Substitutions in a nanobody designed against PurS

The target was PurS, a subunit of phosphoribosylformylglycinamidine synthase from Cyanobacteriota: MKFKAQVYVTLRPSVLDPAGTAVQSAMKQMDYHVESVRIGKYVEVVLEAENEDQAKEQLDQVCDRLLANPVIENYCFELTNLALVEAI

The starting nanobody (VHH) was: EVQLVESGGGQVETGGSLRLSCQASGSTFYSYLMAWFRQRPGKEREFVATIRGYGSRITYGSSVKGRFTISRDNAKSTVYLQMNSLKPEDTAVYYCYAEWGYGESWGQGTQVTVSS

Structure prediction before any mutation:
Amino acid sequence: MKFKAQVYVTLRPSVLDPAGTAVQSAMKQMDYHVESVRIGKYVEVVLEAENEDQAKEQLDQVCDRLLANPVIENYCFELTNLALVEAI
Amino acid sequence: EVQLVESGGGQVETGGSLRLSCQASGSTFYSYLMAWFRQRPGKEREFVATIRGYGSRITYGSSVKGRFTISRDNAKSTVYLQMNSLKPEDTAVYYCYAEWGYGESWGQGTQVTVSS
């Protein structure tokens, strides 16, 4: 089966985000009422797996070993079964 | 917001064992970094163990390594802490912790008391 994964990689809560802070400051200068800004990465992956559980296991390994730095980043992902959506 | 509910605390003799459980809300539990922390009487909260995803990363605090085992059951949205060879200095309130994206949550804690 084909799956599309939408992967979100973000800095862990305890890690400073200077880019996010810079955006927050710019938004405040533009008179937006913003409490915080955090910047992350978005990765789209199309992969084949036998089922959804196997797809999740493969994605967890790829995120942990390649897409994210587990010391400073967290990740999550959403899966779509492309066989059920008719090949996007 | 993820809600975390700990259970399994209690009193046990030195050398005994306990298993803590923490059930999490949320549909993406498998992607949470899950951890246990503890707060001993008069001390700051300290790290005990972490586990990611399907067990791809497991880390222990030096004082519990070899005695405690963290695990998770993603189908039940539950993380466990198996505590073996318990010592009086393991007496503490144990807190479940979760991180996801930029968010984090703490449980309310469960008391573990190890008697001499």
């Amino acid at each position: 089966m084909k799956f599309k994964a939408q992967v979100y990689v973000t800095l862990r809560p305890s890690v400073l985000d200077p880019a996010g802070t810079a955006v927050q400051s710019a938004m405040k200068q533009m008179d937006y009422h913003v409490e915080s800004v955090r910047i992350g990465k978005y990765v789209e992956v199309v992969l084949e797996a036998e089922n959804e559980d196997q797809a999740k296991e493969q994605l967890d390994q790829v995120c942990d070993r390649l897409l994210a730095n587990p010391v400073i980043e967290n990740y999550c992902f959403e899966l779509t079964n492309l066989a059920l959506v008719e090949a996007i | 917001e993820v809600q975390l509910v700990e259970s399994g605390g209690g009193q046990v003799e030195t050398g005994g064992s306990l298993r803590l459980s923490c059930q999490a809300s949320g549909s993406t539990f498998y992607s949470y970094l899950m951890a246990w922390f503890r707060q001993r009487p008069g001390k700051e909260r300290e790290f005990v163990a972490t586990i990611r995803g399907y067990g791809s990363r497991i880390t222990y605090g030096s004082s519990v390594k070899g005695r405690f085992t963290i695990s998770r059951d993603n189908a039940k949205s539950t993380v466990y802490l198996q505590m073996n060879s318990l010592k009086p200095e393991d007496t503490a309130v144990y807190y479940c912790y979760a991180e996801w994206g930029y968010g984090e949550s703490w449980g309310q804690g469960t008391q573990v008391t190890v008697s001499s």

Residues are numbered sequentially along each chain, not by an antibody scheme. All structures and outcomes were computed, and none was checked by experiment.

The site spanned a target helix bearing Lys56, Asp60 and Asp64, a strand running from Asn74 to Glu78, and a strand-to-loop segment bearing Thr10, Arg12 and Pro13. The binder's CDR1 lay by the first strand, CDR2 mainly along the helix, and CDR3 by the Arg12 segment. Each variant was made from, and compared with, the best design so far.

1. S31W and E104S replaced the binder's Ser31 (CDR1), which rested against target Cys76, and Glu104 (CDR3), which lay against target Pro13. Under this variant, interaction with the target was predicted to be disfavoured, and neither substitution was kept. No reliable complex emerged. Tryptophan may have crowded the strand, but the two effects could not be separated.

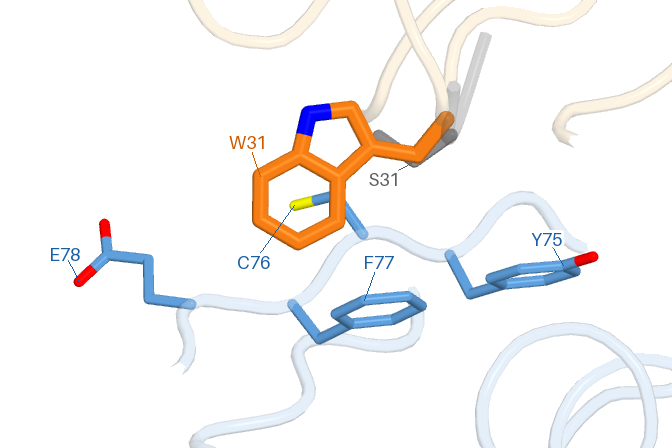
S31W near target Cys76 and Phe77, with the old side chain gray, the new one orange and target residues blue. Throughout, dashed lines are the polar contacts of just the one model drawn; the description keeps to bonds found in a majority of the models.

2. Y54F removed the hydroxyl from the binder's Tyr54 (CDR2), which lay against target Lys56, Glu57 and Asp60 and hydrogen-bonded to Asp60 through its backbone. Were the binder to take on Y54F, the expected result would be little change in binding, so tyrosine stayed. Phenylalanine preserved all these contacts, suggesting that the hydroxyl contributed little.

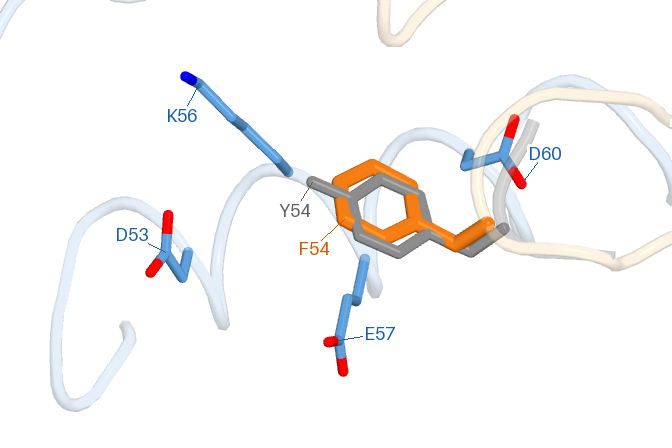
Y54F beside target Lys56, Glu57 and Asp60.

3. Y30R, S56G and G101K altered all three binder loops. Tyr30 had touched target Lys56 and Phe77, Ser56 had hydrogen-bonded to target Asp60, and the Gly101 backbone to target Thr10. The predicted outcome was a large loss of binding, and the variant was discarded. Its placement was uncertain; losing a ring and a hydroxyl while adding two positive charges offered several possible causes.

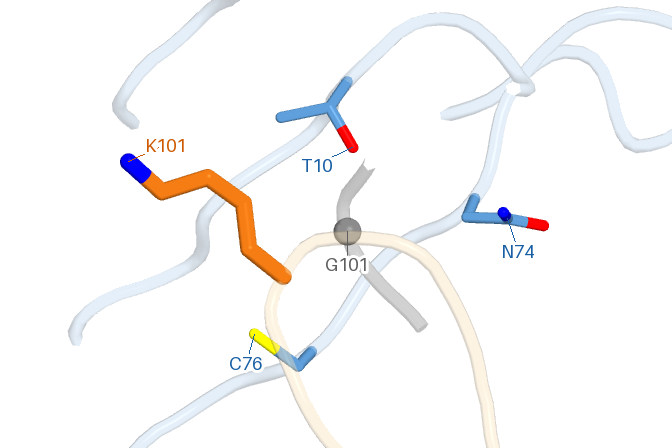
G101K near target Thr10, Asn74 and Cys76.

4. G101V added a branched side chain at the binder's Gly101, whose backbone bonded to target Thr10. The model made this binder neither appreciably tighter nor looser, and glycine remained. Valine kept the bond and touched target Thr10, Asn74, Tyr75 and Cys76, while binder Ser56 lost contact with target Asp64. There was evidently room for valine, but little net benefit.

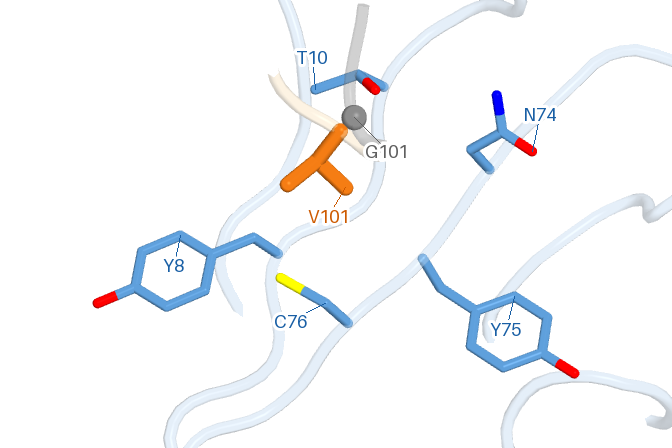
G101V among target Thr10, Asn74, Tyr75 and Cys76.

5. Y54S, R57Y and E99Q replaced the binder's helix-facing Tyr54 and two charged residues: Arg57 (CDR2), salt-bridged to target Asp64, and Glu99 (CDR3), salt-bridged to target Arg12. Interaction was predicted to be strongly disfavoured, and the variant was dropped. The model could not place it with confidence, plausibly because two charge pairs and an aromatic contact were removed together.

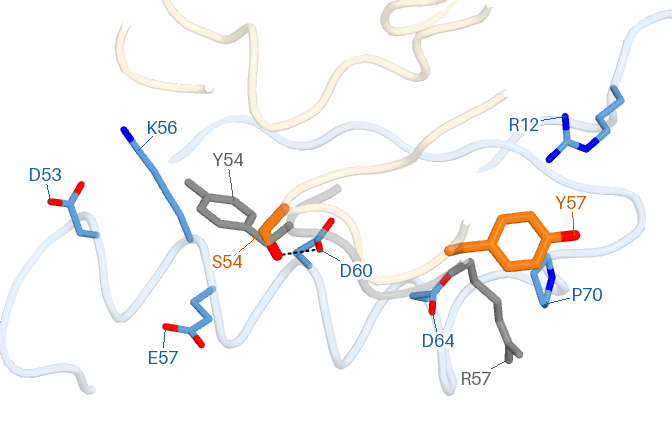
Y54S and R57Y near target Lys56, Asp60, Asp64 and Pro70.

6. Y30R, S31I and E99H changed the binder residues that touched target Phe77, Cys76 and Arg12, respectively. Adopting them would be expected to cause a large loss of binding, so none was retained. No dependable pose was found. Histidine could not supply glutamate's negative charge opposite Arg12, although the CDR1 substitutions may also have mattered.

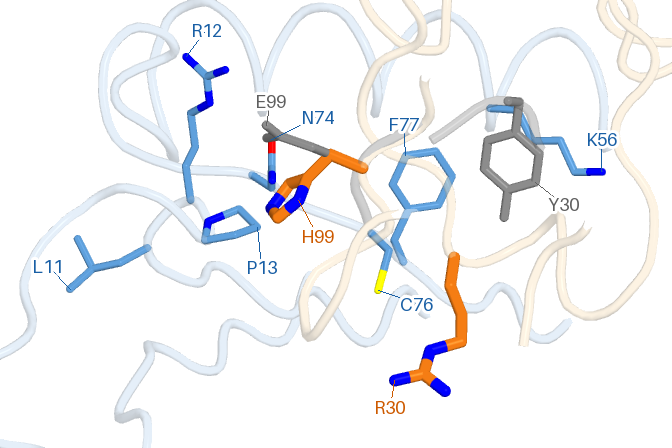
E99H and Y30R laid onto the earlier design's pose, near target Arg12, Asn74, Lys56 and Phe77.

7. S31H and E99H put histidines in place of binder Ser31, beside target Cys76, and Glu99, which contacted target Arg12, Pro13 and Asn74. The computed outcome was a large loss of binding, and the starting design stood. The binding geometry was unresolved. Removal of the Glu99 charge was again a suspect, though not tested alone.

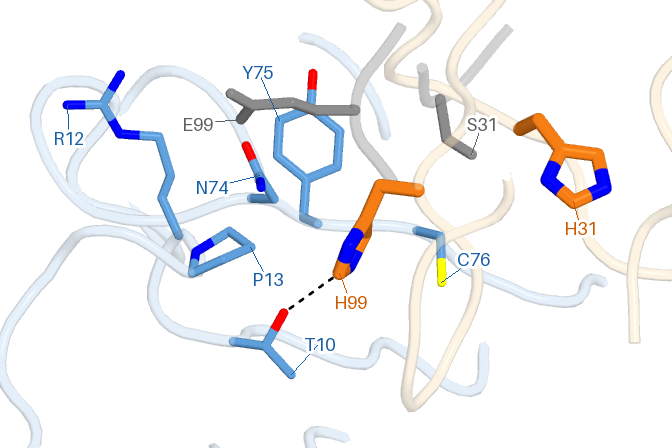
E99H and S31H near target Arg12, Asn74 and Cys76.

8. G53K and Y102W enlarged two marginal binder residues: Gly53 (CDR2) grazed target Asp60, and Tyr102 (CDR3) grazed target Thr10, Pro13 and Arg38. The pair was predicted to make a looser binder and was set aside. Lysine might have paired with Asp60, but without a trustworthy complex the contacts could not explain the result.

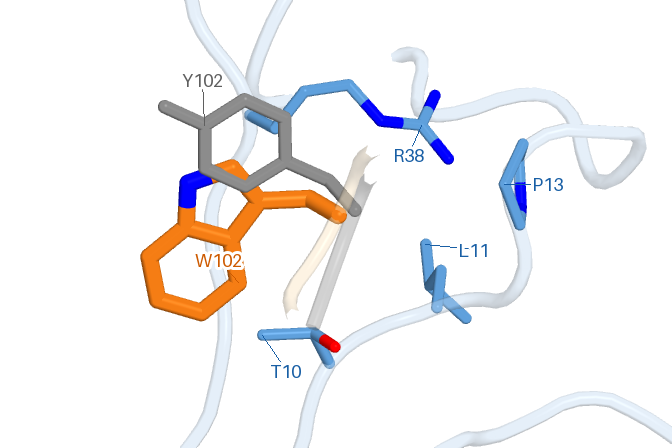
Y102W near target Thr10, Pro13 and Arg38.

9. Y54D, R57K and E99G changed binder Tyr54, against the target helix, and the salt-bridge partners of target Asp64 and Arg12. Interaction was computed to be heavily disfavoured, and the variant was rejected. It had no settled pose. Aspartate may have been repelled by target Glu57 and Asp60, and glycine offered Arg12 no charge.

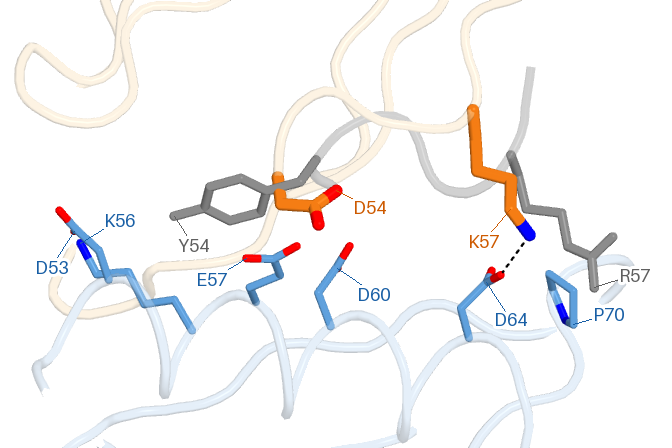
Y54D and R57K near target Glu57, Asp60 and Asp64.

10. L33E introduced an acid at the binder's Leu33 (CDR1), which only brushed target Asn74. The expected result was an improvement in binding, and this became the best design so far. Glu33 formed a salt bridge with target Arg12 and a hydrogen bond to Asn74. Nearby, binder Arg52 traded bonds to the target backbone at Pro70 and Glu73 for one to Tyr75. A second acid probably suited Arg12, especially with the like-charged Arg52 close by.

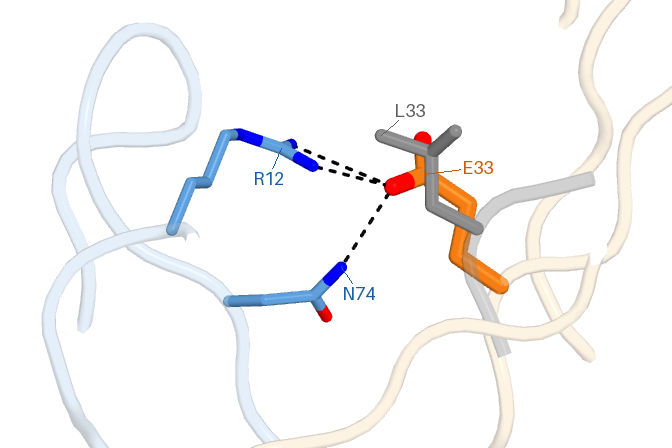
L33E beside target Arg12 and Asn74.

11. G53L placed a hydrophobic side chain at binder Gly53, which had only slight contact with target Asp60. The predicted outcome was no real change in binding, so glycine stayed. Leucine reached target Tyr75 and Cys76, but binder Tyr30 and Ser31 lost contacts, perhaps cancelling the gain.

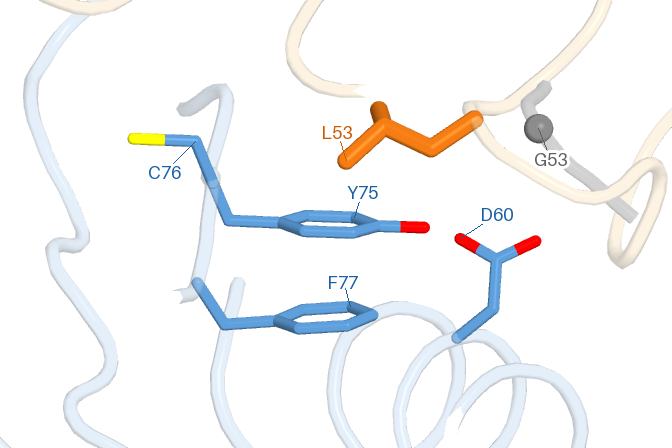
G53L near target Asp60, Tyr75, Cys76 and Phe77.

12. S31G, E33P and Y102F replaced binder Ser31, then against target Cys76 and Phe77; Glu33, paired with target Arg12; and Tyr102, then against target Tyr8 and Cys76. The variant was predicted to be a much looser binder and was not pursued. Its position was poorly defined. Proline removed the new salt bridge and, together with glycine, may have distorted CDR1.

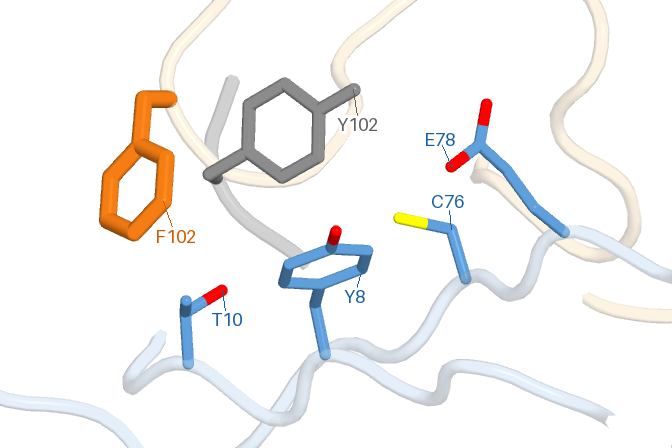
Y102F near target Tyr8, Thr10 and Cys76.

13. R52T shortened the binder's Arg52 (CDR2), which hydrogen-bonded to target Asn74 and Tyr75. Interaction was predicted to be essentially unaffected, and arginine remained. Threonine bonded to target Asp60 instead, as did the binder's Gly53 backbone, while binder Glu33 lost its bond to Asn74. The exchange appeared roughly even.

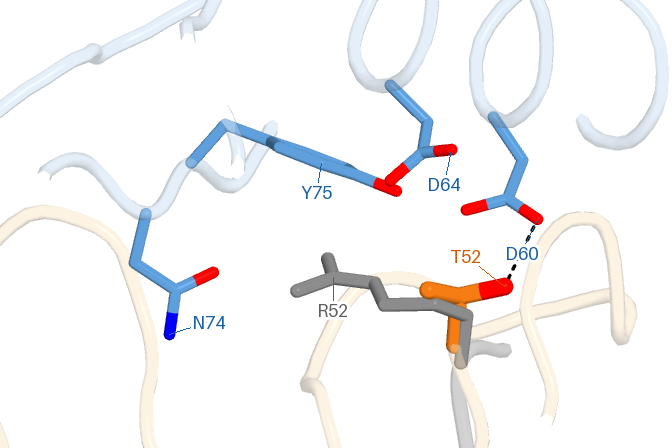
R52T near target Asp60, Asn74 and Tyr75.

14. R52T and G53L were combined, replacing binder Arg52, bonded to target Asn74 and Tyr75, and Gly53, at the edge of target Asp60. The modelled result was an improvement in binding, and both were carried forward. The binder shifted: Leu53 lay against target Tyr75, Cys76 and Phe77, while Thr52 and the backbones of Leu53, Gly55 and Ser56 hydrogen-bonded to target Asp60. Neither substitution had helped alone. Removing the long arginine probably let leucine settle against the strand as the loop closed around Asp60.

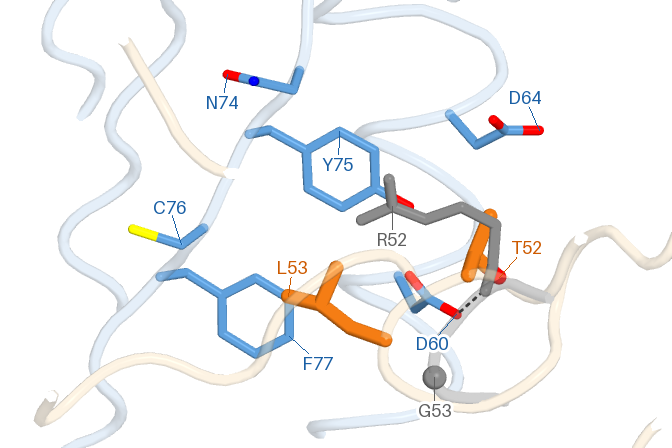
R52T and G53L among target Asp60, Tyr75, Cys76 and Phe77.

15. R57S and G103P replaced binder Arg57, salt-bridged to target Asp64 but close to the like-charged Arg12, and Gly103 (CDR3), which skimmed target Pro13. The predicted outcome was a large loss of binding, and both were discarded. No credible pose was obtained. Any relief of repulsion may have been outweighed by the lost salt bridge or by proline constraining CDR3.

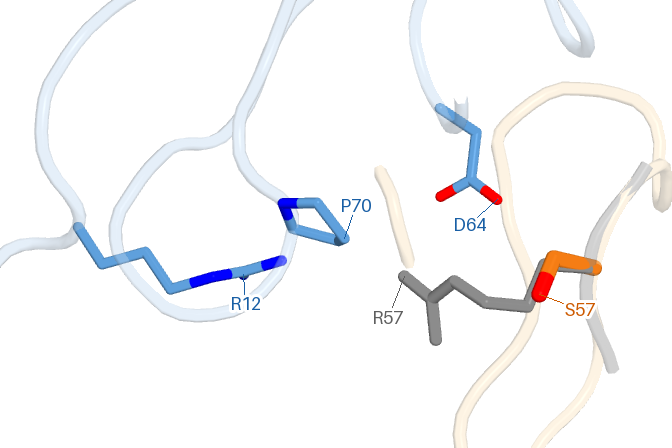
R57S near target Arg12, Asp64 and Pro70.

16. Y30I, T52W and G101V changed binder Tyr30, then against target Tyr8, Cys76 and Glu78; Thr52, bonded to target Asp60; and Gly101, backbone-bonded to target Thr10 and Asn74. The variant was computed to bind far more loosely and was dropped. Its arrangement was uncertain. Valine had been tolerated in an earlier design, so suspicion fell more on the lost Tyr30 ring or on tryptophan crowding Leu53.

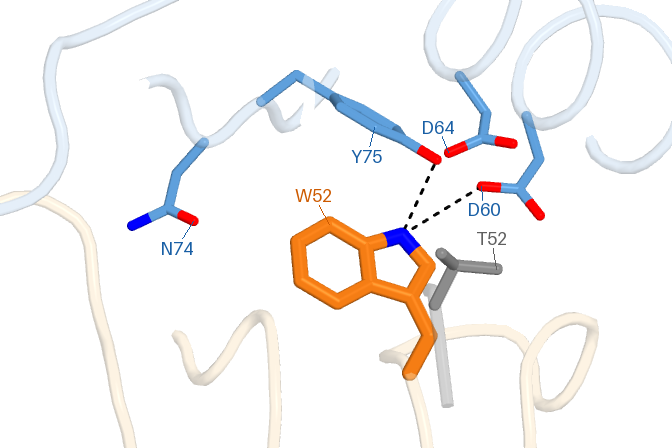
T52W near target Asp60, Asn74 and Tyr75.

17. S31R, W100V and G103S replaced binder Ser31, by then only grazing target Cys76; Trp100 (CDR3), against the same cysteine; and Gly103, at the fringe of target Pro13. Interaction was predicted to be favoured, and all three were carried forward. Arg31 lay along Cys76 and formed a salt bridge with target Glu78. Val100 kept the Cys76 contact, Ser103 remained peripheral, and binder Gly101 lost its bond to target Thr10. The new charge pair was a plausible contributor, but no variant isolated it.

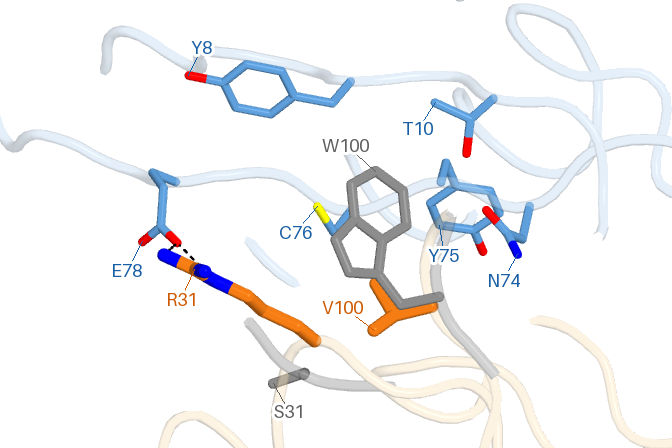
W100V and S31R near target Cys76 and Glu78.

18. S56N, V100I and S103K changed binder Ser56, hydrogen-bonded to target Asp60; Val100, against target Cys76; and Ser103, just reaching target Pro13. Taking them on would be expected to cause a large loss of binding, so none was kept. Asn56 gained bonds to target Asp64 and Arg65 but retained only its backbone bond to Asp60. Ile100 made no steady contact, Lys103 stayed peripheral, and binder Tyr30 and Leu53 lost touch with target Glu78 and Cys76, respectively. A weaker hold on both Asp60 and the strand may explain the result.

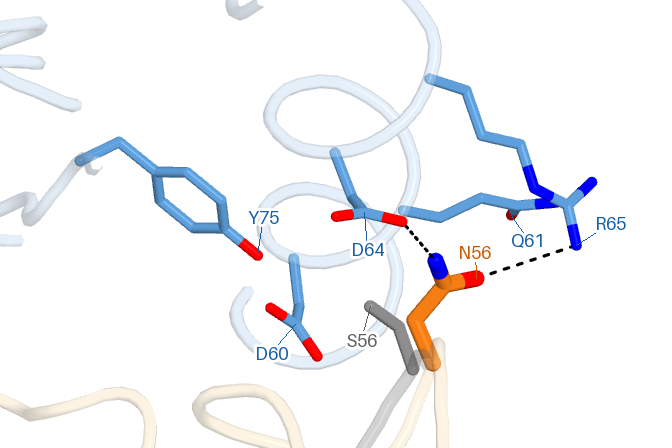
S56N near target Asp60, Asp64 and Arg65.

The best design overall was variant 17, carrying S31R, L33E, R52T, G53L, W100V and G103S. It had a confidently modelled interface and was predicted to bind far better than the start. Its sequence was: EVQLVESGGGQVETGGSLRLSCQASGSTFYRYEMAWFRQRPGKEREFVATITLYGSRITYGSSVKGRFTISRDNAKSTVYLQMNSLKPEDTAVYYCYAEVGYSESWGQGTQVTVSS

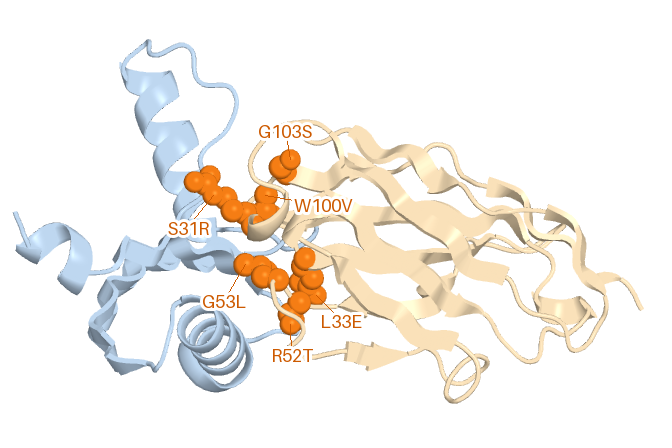
The final complex, with the target pale blue, the binder pale orange and side chains that differ from the start as orange spheres.

The predictions favoured a binder that matched the target's charges: glutamates at binder positions 33 and 99 for Arg12, arginine at 57 for Asp64, and, less certainly, arginine at 31 for Glu78. Target Asp60 was best met by the CDR2 backbone and the small hydroxyl side chains of binder Thr52 and Ser56. The target strand from Tyr75 to Phe77 suited leucine at binder position 53, provided threonine accompanied it at 52, while position 54 accepted either aromatic ring tried against the helix. Tyrosine at 30 and valine at 100 completed the binder's hold on that strand.

The predictions argued against removing the binder's Glu99, Arg57 or Tyr30, putting proline at 33 or 103, or enlarging Thr52 or Ser56, although each of these warnings came from variants with several substitutions. Extra contact alone, as with G101V, brought no predicted gain.